# Designing a minibinder against a WbuC-family cupin

The site on this target, a WbuC-family cupin fold metalloprotein from Pseudoalteromonas, poses a mixed chemical problem. Acidic and basic side chains lie among histidines, aromatic rings and leucines, spread over helices, strands and loops. A binder must cover the nonpolar patches while satisfying the polar groups beside them.

Target sequence: MSAAEFNQHPISKICQTDIETLIAKAKKSEHGHYRLCLHQDNAAHIQEMIIVVLAEARFPPHKHPVGKSESIHLINGSLATFIFDDNGAVQQVIKLGKGQDLMQRIEGGIWHLPICMSDYVVYHETLVGPYNKEADVILPKWSSANTDLTALEHLYSKLKKSLEKNNEYE

Starting binder, 68 residues: MSREEELKIKAAKLVEELAGSGLSDDEIEERIVAALSEFDEAEARRVARIQIRNYSALVLNGGGFDYR

Co-folded model of the target and the binder:
């Protein structure tokens, strides 16, 4: 079952009903997320998507190549994006939603992990294209969580706990 | 760690141990629910289903994420 679909129209608009449909598809997905790609295919110079991510979805930390920035504009829910240095230490947390920030941009080459902090989150994402999954999603050598679900759960638990302690203080 | 986080981590470990054993997803779910009897049965079942799905996405589908 696919977790994505591509728009076939050169001009498109997204209404609330489209968002509700995408939420329903994410809930049925075997991946815990679903996206509507507004661009036609992976060759597009701008990859732009409406993405729904459920709280239970699990992704490893990653980065995109230098020069391939991404942006996220929140539509619904809340999101916490953890930024890591090259040793895996958290350098910054960006919080979107619930009266906090609305949008973030991350330059290519920066390790990050966006985590859904509500039942689900909906956002618009852009990424510099063309897109090649094998080249454009880079996994860190400092994380054991890349293919180990138990390690990834421990990482999510640790990161969420750090927000309870107010990440500005030790 | 919270009770919910403990349940998720224990279920994740059990999915990893049971994967590749020839059991169906339904059989894995039942094994996890039985092993985690210290938790509410409905919660254990819900979390087992989630972690079976997460394992499939992360491990079985070639890294499973498409997080552009």
């Amino acid at each position: 079952m696919s977790a994505a679909e591509f728009n076939q129209h050169p001009i498109s608009k997204i209404c609330q009903t489209d968002i509700e449909t995408l939420i329903a598809k994410a809930k049925k997905s075997e991946h815990g997320h679903y996206r509507l790609c507004l661009h036609q295919d992976n060759a597009a110079h701008i990859q732009e998507m409406i993405i729904v991510v459920l709280a239970e979805a699990r992704f490893p930390p990653h980065k995109h190549p230098v020069g391939k920035s991404e942006s996220i504009h929140l539509i619904n829910g809340s999101l916490a994006t953890f930024i890591f240095d090259d040793n895996g230490a958290v350098q910054q947390v960006i919080k979107l939603g619930k009266g906090q920030d609305l949008m973030q941009r991350i330059e290519g080459g920066i390790w990050h992990l966006p985590i859904c902090m509500s039942d689900y989150v909906v956002y618009h994402e852009t990424l510099v294209g063309p897109y090649n999954k094998e080249a454009d999603v880079i996994l860190p050598k400092w994380s054991s969580a890349n293919t180990d679900l138990t390690a990834l759960e421990h990482l999510y638990s640790k990161l969420k706990k750090s927000l309870e302690k107010n990440n500005e203080y030790e | 760690m919270s009770r919910e986080e403990e349940l998720k981590i224990k279920a994740a470990k059990l999915v990893e141990e049971l994967a590749g054993s020839g059991l169906s997803d339904d059989e894995i779910e039942e094994r996890i629910v039985a092993a985690l009897s210290e938790f509410d049965e409905a919660e254990a079942r819900r979390v087992a289903r989630i972690q079976i799905r997460n394992y499939s996405a992360l491990v079985l589908n070639g890294g499973g994420f498409d997080y552009r």

All structures and binding changes here are computed, not measured. Each variant is made from and compared with the parent, the best design so far.

## p.Ile9Arg and p.Glu16Gly

In the binder's first helix, Ile9 rests on target Glu153 and His154. Glu16 hydrogen-bonds to target Leu149 and Thr150, close to the like-charged Asp148. What follows from arginine at 9 and glycine at 16?

Prediction: The pair is expected to hurt. Arg9 only grazes the target, Gly16 has no stable contact, and the binder shifts. Lost packing and glycine's weak helix preference could both contribute.

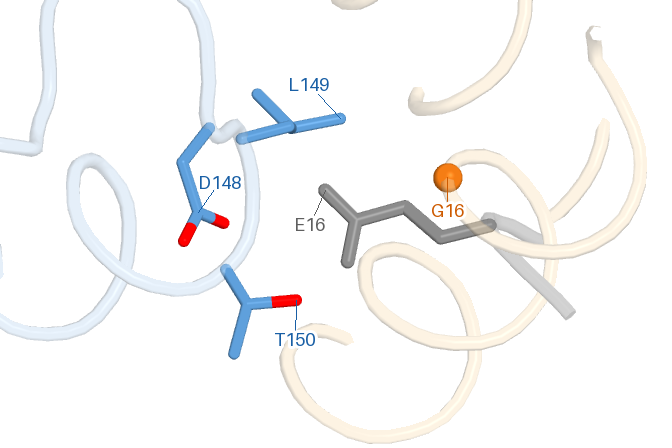
Close-up of p.Glu16Gly by target Asp148, Leu149 and Thr150, with the old side chain gray, the new one orange and target residues blue. Each close-up shows one of several predicted models, with close polar atoms joined by dashes; the description keeps to bonds found in a majority of the models.

## p.Asn54Tyr and p.Asp66Tyr

Asn54, in the binder's third helix, hydrogen-bonds to the backbone of target Glu56. Asp66, in the tail loop, forms a salt bridge with target Arg35. How do two tyrosines compare?

Prediction: They are expected to hurt badly. The binder cannot be placed reliably, perhaps because bulky rings cannot reproduce these short polar links.

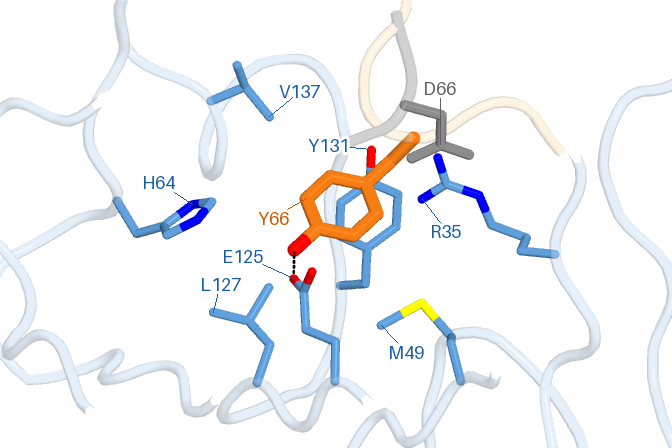
The p.Asp66Tyr site, with target Arg35, Met49 and Tyr131.

## p.Ile9Arg and p.Tyr67Asp

Binder Ile9 lies on target Glu153 and His154, and the tail's Tyr67 on target Phe59 and His62. What if both become charged?

Prediction: This is expected to hurt binding. Asp67 pairs with target Lys133, but Arg9 makes little contact and binder Asp66 loses target Arg35. The new salt bridge apparently does not cover the losses.

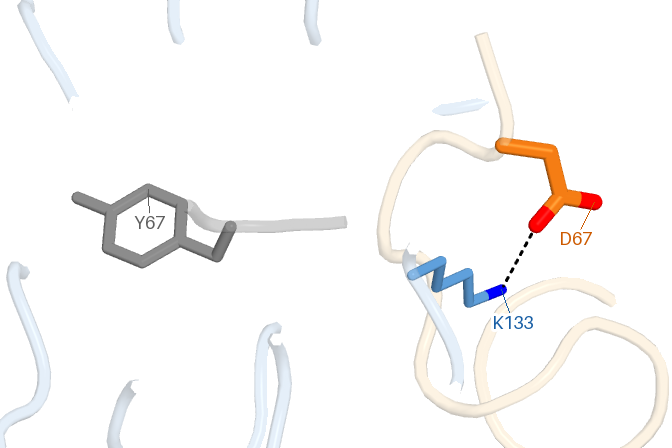
Target Lys133 and p.Tyr67Asp, with the old binder overlaid on the new pose.

## p.Ala12Gly and p.Leu58Gly

The binder's Ala12 and Leu58 meet target Leu149 from different helices, and Leu58 also reaches target Pro60 and Leu152. What does glycine do at both positions?

Prediction: Binding is expected to suffer greatly, and no dependable pose emerges. Glycine probably uncovers the nonpolar patch and loosens both helices.

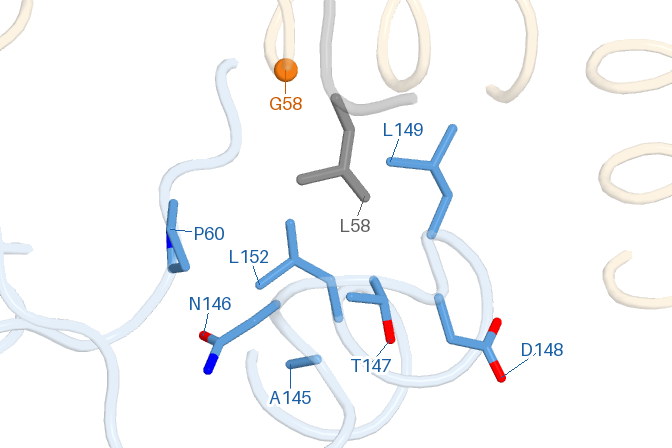
The p.Leu58Gly site, with target Pro60, Leu149 and Leu152.

## p.Ala57Ser and p.Arg68Phe

Ala57, in the third helix, brushes target His31. The binder's terminal Arg68 hydrogen-bonds to target Asn42 and Gln47 but sits near the positive Arg35. What comes of serine and phenylalanine here?

Prediction: The mutations are expected to help, and this variant becomes the parent. Ser57 hydrogen-bonds to target His31, while Phe68 has no settled contact in this model. The gain may come from the new bond, relief of charge repulsion, or both.

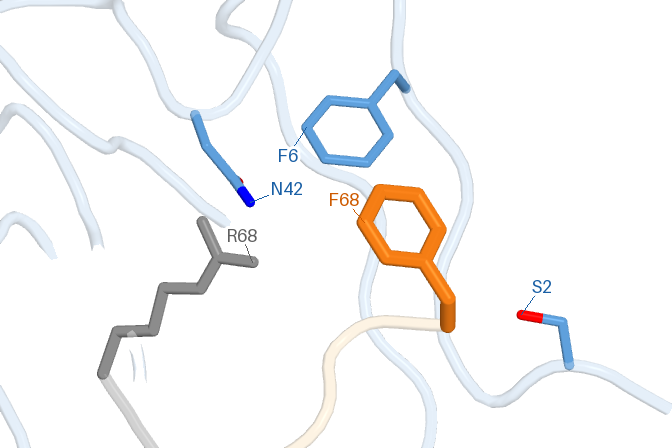
Target Ser2, Phe6 and Asn42 with p.Arg68Phe, the old binder overlaid on the new pose.

## p.Arg53Leu and p.Leu58Asn

In the third helix, Arg53 skims target Lys27, Ser29 and Glu30, while Leu58 covers the patch around target Leu149. What happens when one turns nonpolar and the other polar?

Prediction: The exchange is expected to hurt severely, leaving the pose uncertain. An amide facing leucines is the likelier cause, though neither mutation is tested alone.

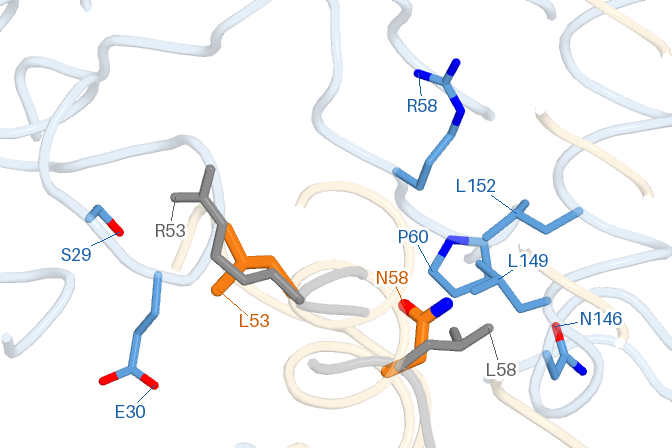
The p.Arg53Leu and p.Leu58Asn sites, with target Glu30, Leu149 and Leu152.

## p.Ile9Glu and p.Glu16Ser

Binder Ile9 contacts target His154, and Glu16 bonds to target Leu149 and Thr150. How do glutamate at 9 and serine at 16 fare?

Prediction: Together they are expected to hurt. Glu9 hydrogen-bonds to target Ser157 but lies against the acidic Glu153, a possible cost. Ser16 retains only faint contact.

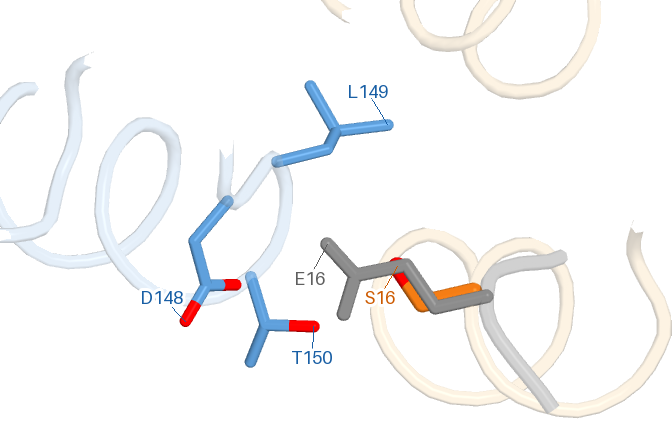
The p.Glu16Ser site, with target Asp148, Leu149 and Thr150.

## p.Arg53Gln and p.Phe65Ala

Binder Arg53 lightly contacts the target loop around Glu30, and the tail's Phe65 leans on target Phe59. What is the effect of shortening both?

Prediction: The changes are expected to hurt. Gln53 gains a hydrogen bond to target His31, but Ala65 scarcely reaches the target. Losing the aromatic packing plausibly outweighs that bond.

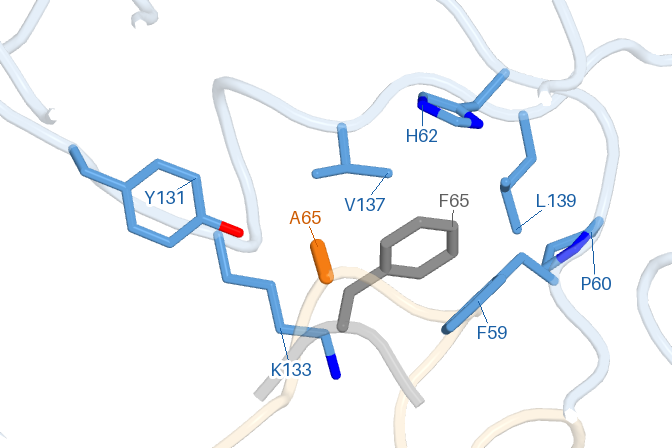
The p.Phe65Ala site, with target Phe59, Pro60 and Tyr131.

## p.Lys13Glu and p.Glu16Ser

Binder Lys13 makes a backbone hydrogen bond with target Thr150. A turn along the helix, Glu16 also bonds to Thr150, near target Asp148. What if 13 becomes acidic and 16 becomes serine?

Prediction: This combination is expected to help and is carried forward. Glu13 keeps the backbone bond and adds packing on target Thr150, which Ser16 merely brushes. Removing an acid near target Asp148 may contribute. Ser16 also appears in a losing variant, so its partner mutation seems to matter.

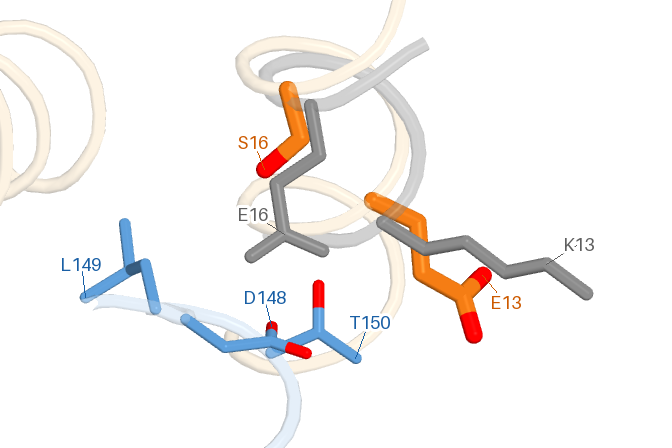
The p.Lys13Glu and p.Glu16Ser sites, with target Asp148, Leu149 and Thr150.

## p.Leu58Phe and p.Asn61Glu

Binder Leu58 sits against target Pro60, Leu149 and Leu152, and the tail's Asn61 against target His31. How does the site take a ring and an acid?

Prediction: Both together are expected to hurt. Phe58 spreads further over the target, but Glu61 makes only glancing contact and binder Phe65 loses its backbone bond to target Tyr131. The ring's extra reach may come at the tail's expense.

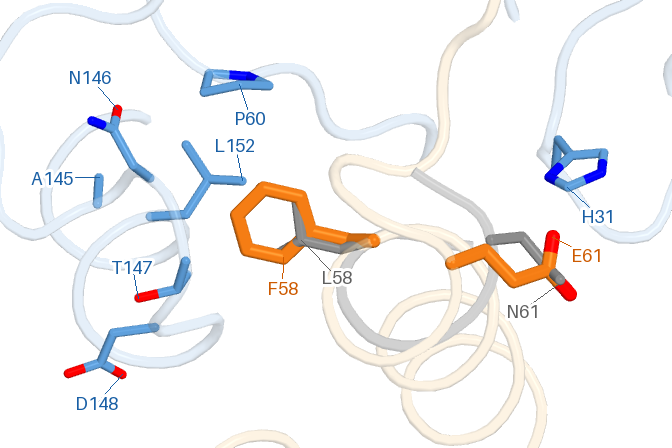
The p.Leu58Phe and p.Asn61Glu sites, with target His31, Pro60 and Leu152.

## p.Glu5Asp and p.Val59Lys

Glu5, in the first helix, forms a salt bridge with target Lys161. Val59, in the third, grazes target Thr147. What do a shorter acid and a lysine bring?

Prediction: They are expected to help, giving a new parent. Asp5 hydrogen-bonds to target Ser157, and binder Lys8 and Ile9 settle onto target Glu153. Lys59 has no persistent contact, so better seating of the first helix is a plausible, unisolated explanation.

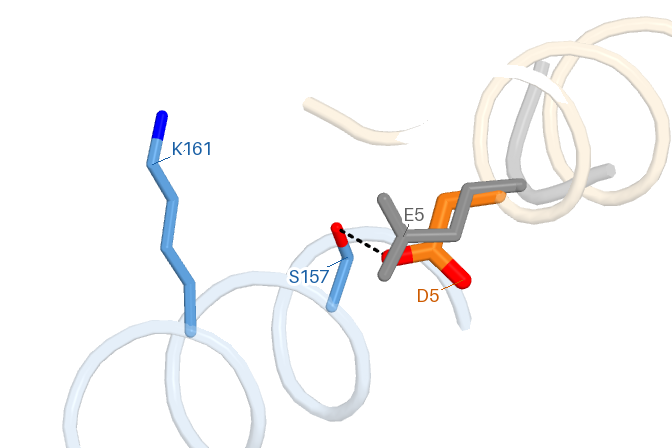
The p.Glu5Asp site, with target Ser157 and Lys161.

## p.Ser57Ala and p.Tyr67Arg

Binder Ser57 bonds to target His31. In this parent, Tyr67 lies on target Arg35, Met49 and Tyr131 and bonds to Asn42. What do alanine and arginine change?

Prediction: The variant is expected to hurt binding. Ala57 cannot keep the hydrogen bond. Arg67 preserves much of the tyrosine's contact but puts positive charge beside target Arg35. Either could be responsible.

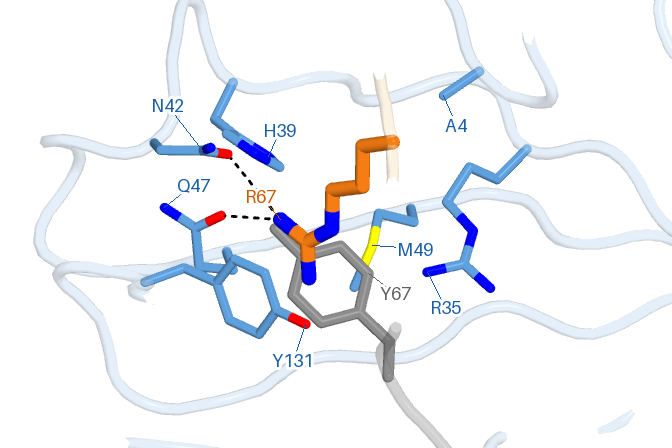
Target Arg35, Asn42 and Tyr131 with p.Tyr67Arg, the old binder overlaid on the new pose.

## p.Ser57Asp and p.Tyr67Leu

Again the binder's Ser57 starts on target His31, and Tyr67 on target Arg35, Met49 and Tyr131. How about aspartate and leucine?

Prediction: These substitutions are expected to hurt. Asp57 keeps the histidine bond, while Leu67 rests only on target Val137. The tyrosine's lost ring and hydroxyl may explain it, although the added charge could matter too.

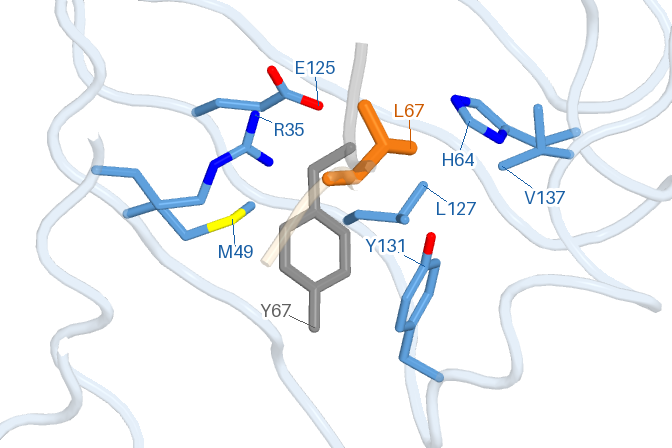
The p.Tyr67Leu site, with target Arg35, Tyr131 and Val137.

## p.Asp5Leu and p.Arg53Tyr

Binder Asp5 bonds to target Ser157, while Arg53 just reaches target Glu30 and its neighbors. What if both lose their charge?

Prediction: This is expected to hurt substantially. Tyr53 hydrogen-bonds to target His33, but Leu5 can only lean on Ser157. The binder moves, and its Glu13 loses the bond to target Thr150, suggesting a dislodged first helix.

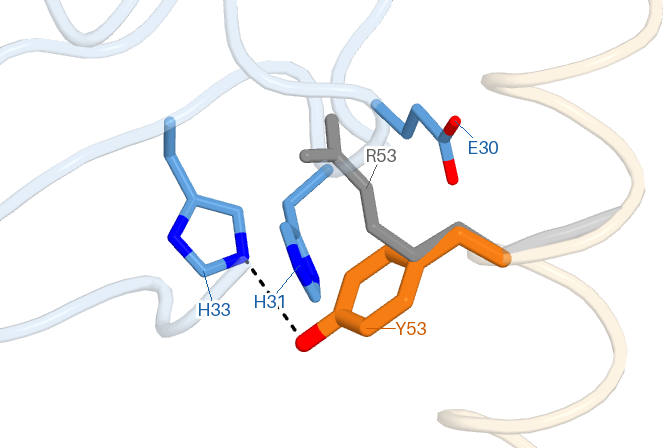
Target Glu30, His31 and His33 with p.Arg53Tyr, the old binder overlaid on the new pose.

## p.Met1Glu and p.Asn54Tyr

Binder Met1 hardly contacts target Ser157 and Lys161. Asn54 bonds to the backbone of target Glu56 and lies against target Arg58 and Leu149. How do glutamate and tyrosine perform?

Prediction: They are expected to hurt. Glu1 stays peripheral. Tyr54 reaches target Pro60 and Leu152 but forfeits the backbone bond. Its bulk probably drives the accompanying shift, which breaks the bonds made by binder Glu13 and Ser57.

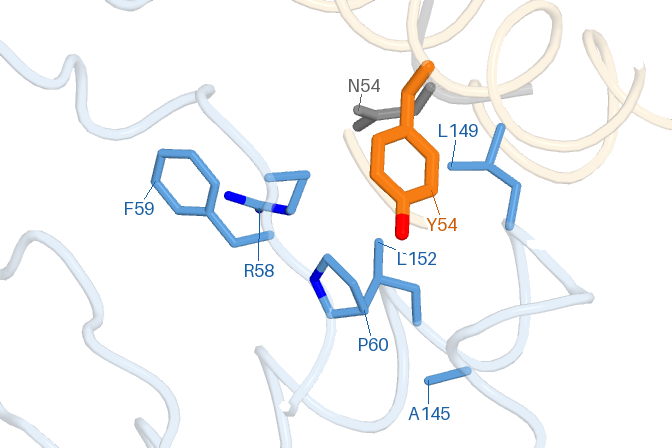
Target Arg58, Pro60 and Leu149 with p.Asn54Tyr, the old binder overlaid on the new pose.

## p.Glu13Ser and p.Leu58Trp

Binder Glu13 rests on target Thr150, and Leu58 on target Leu149 and Leu152. What results from shrinking the first and enlarging the second?

Prediction: The pair is expected to hurt greatly. Ser13 keeps the backbone bond but loses the packing. Trp58 leaves the leucines for target Thr147, apparently too large for their patch.

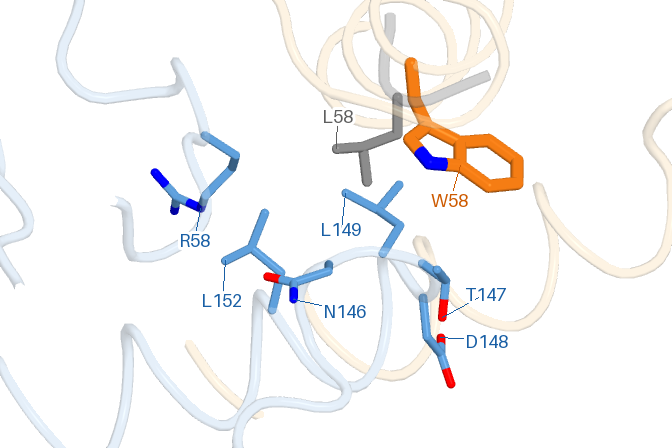
The p.Leu58Trp site, with target Thr147, Leu149 and Leu152.

## p.Asn54His and p.Ser57Asp

Binder Asn54 and Ser57 hydrogen-bond to the target's Glu56 backbone and His31, respectively. What happens with histidine and aspartate in their places?

Prediction: Binding is expected to be hurt badly. Both hydrogen bonds survive, although binder Leu58 slips off target Leu152 and Lys8 off target Glu153. The contacts do not explain so large a loss.

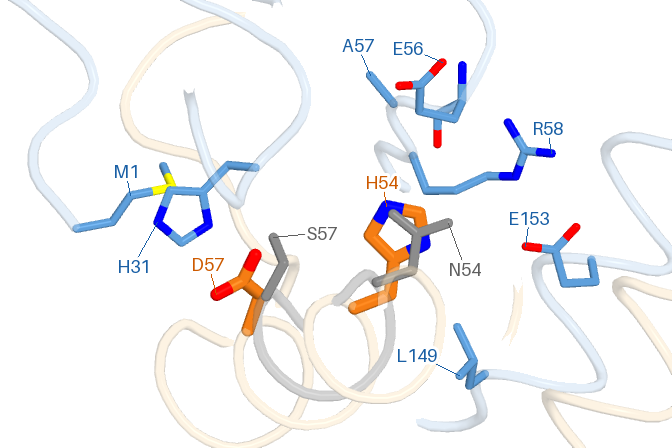
The p.Asn54His and p.Ser57Asp sites, with target His31, Glu56 and Arg58.

## p.Met1Val and p.Asp5Glu

Binder Met1 brushes target Ser157 and Lys161, and Asp5 bonds to Ser157. What follows from valine at 1 and a return to glutamate at 5?

Prediction: These changes are expected to hurt markedly. Val1 stays marginal, Glu5 loses the hydrogen bond, and the binder shifts, its Lys8 and Ile9 leaving target Glu153. This supports a role for the shorter acid without excluding an effect of valine.

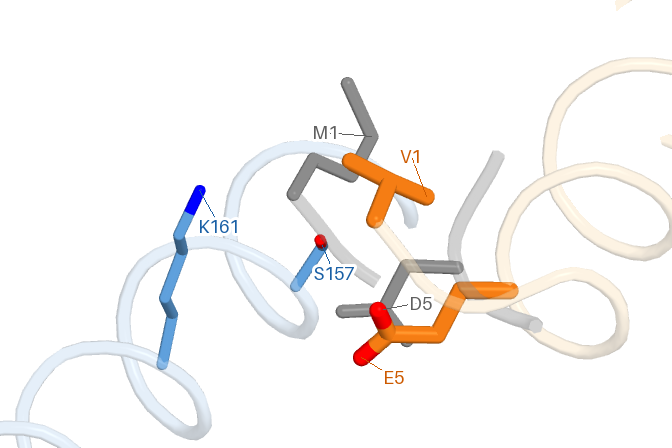
The p.Met1Val and p.Asp5Glu sites, with target Ser157 and Lys161.

## The resulting design

The best design carries p.Glu5Asp, p.Lys13Glu, p.Glu16Ser, p.Ala57Ser, p.Val59Lys and p.Arg68Phe. It is predicted to bind far better than the starting binder, with a confidently modelled interface.

Final sequence: MSREDELKIKAAELVSELAGSGLSDDEIEERIVAALSEFDEAEARRVARIQIRNYSSLKLNGGGFDYF

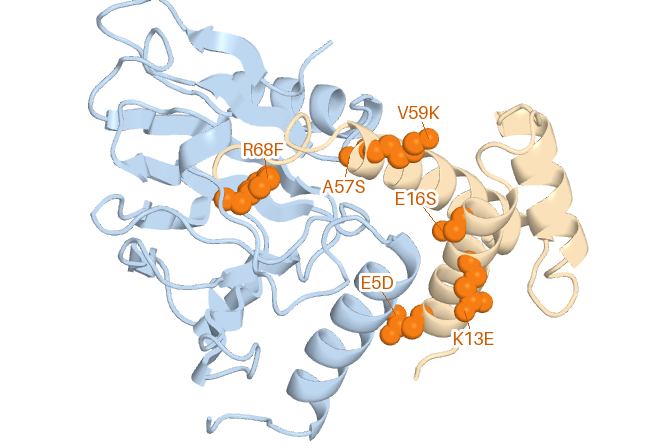
The final complex, with the target pale blue, the binder pale orange and side chains that differ from the start as orange spheres.

## What this target wants

Mutations come in pairs, so preferences at single positions are inferences. The predictions favor a compact nonpolar center, with binder Ala12 and Leu58 on target Leu149 and Ile9 on target Glu153 and His154. Around it they favor short polar side chains: binder Asp5 for target Ser157, Asn54 for the target's Glu56 backbone, and Ser57 for target His31. Binder Glu13, paired with Ser16, covers target Thr150.

In the tail, they favor aromatics around an acid. In the final model, binder Phe65 and Phe68 meet target Phe59, and Phe68 also reaches target His62 and Pro114. Binder Asp66 and Tyr67 engage target Arg35 and Tyr131.

The predictions disfavor charge at binder position 9, rings at 54, and glycine, asparagine or aromatics at 58. They also argue against removing the rings at 65 and 67 or putting positive charge beside target Arg35.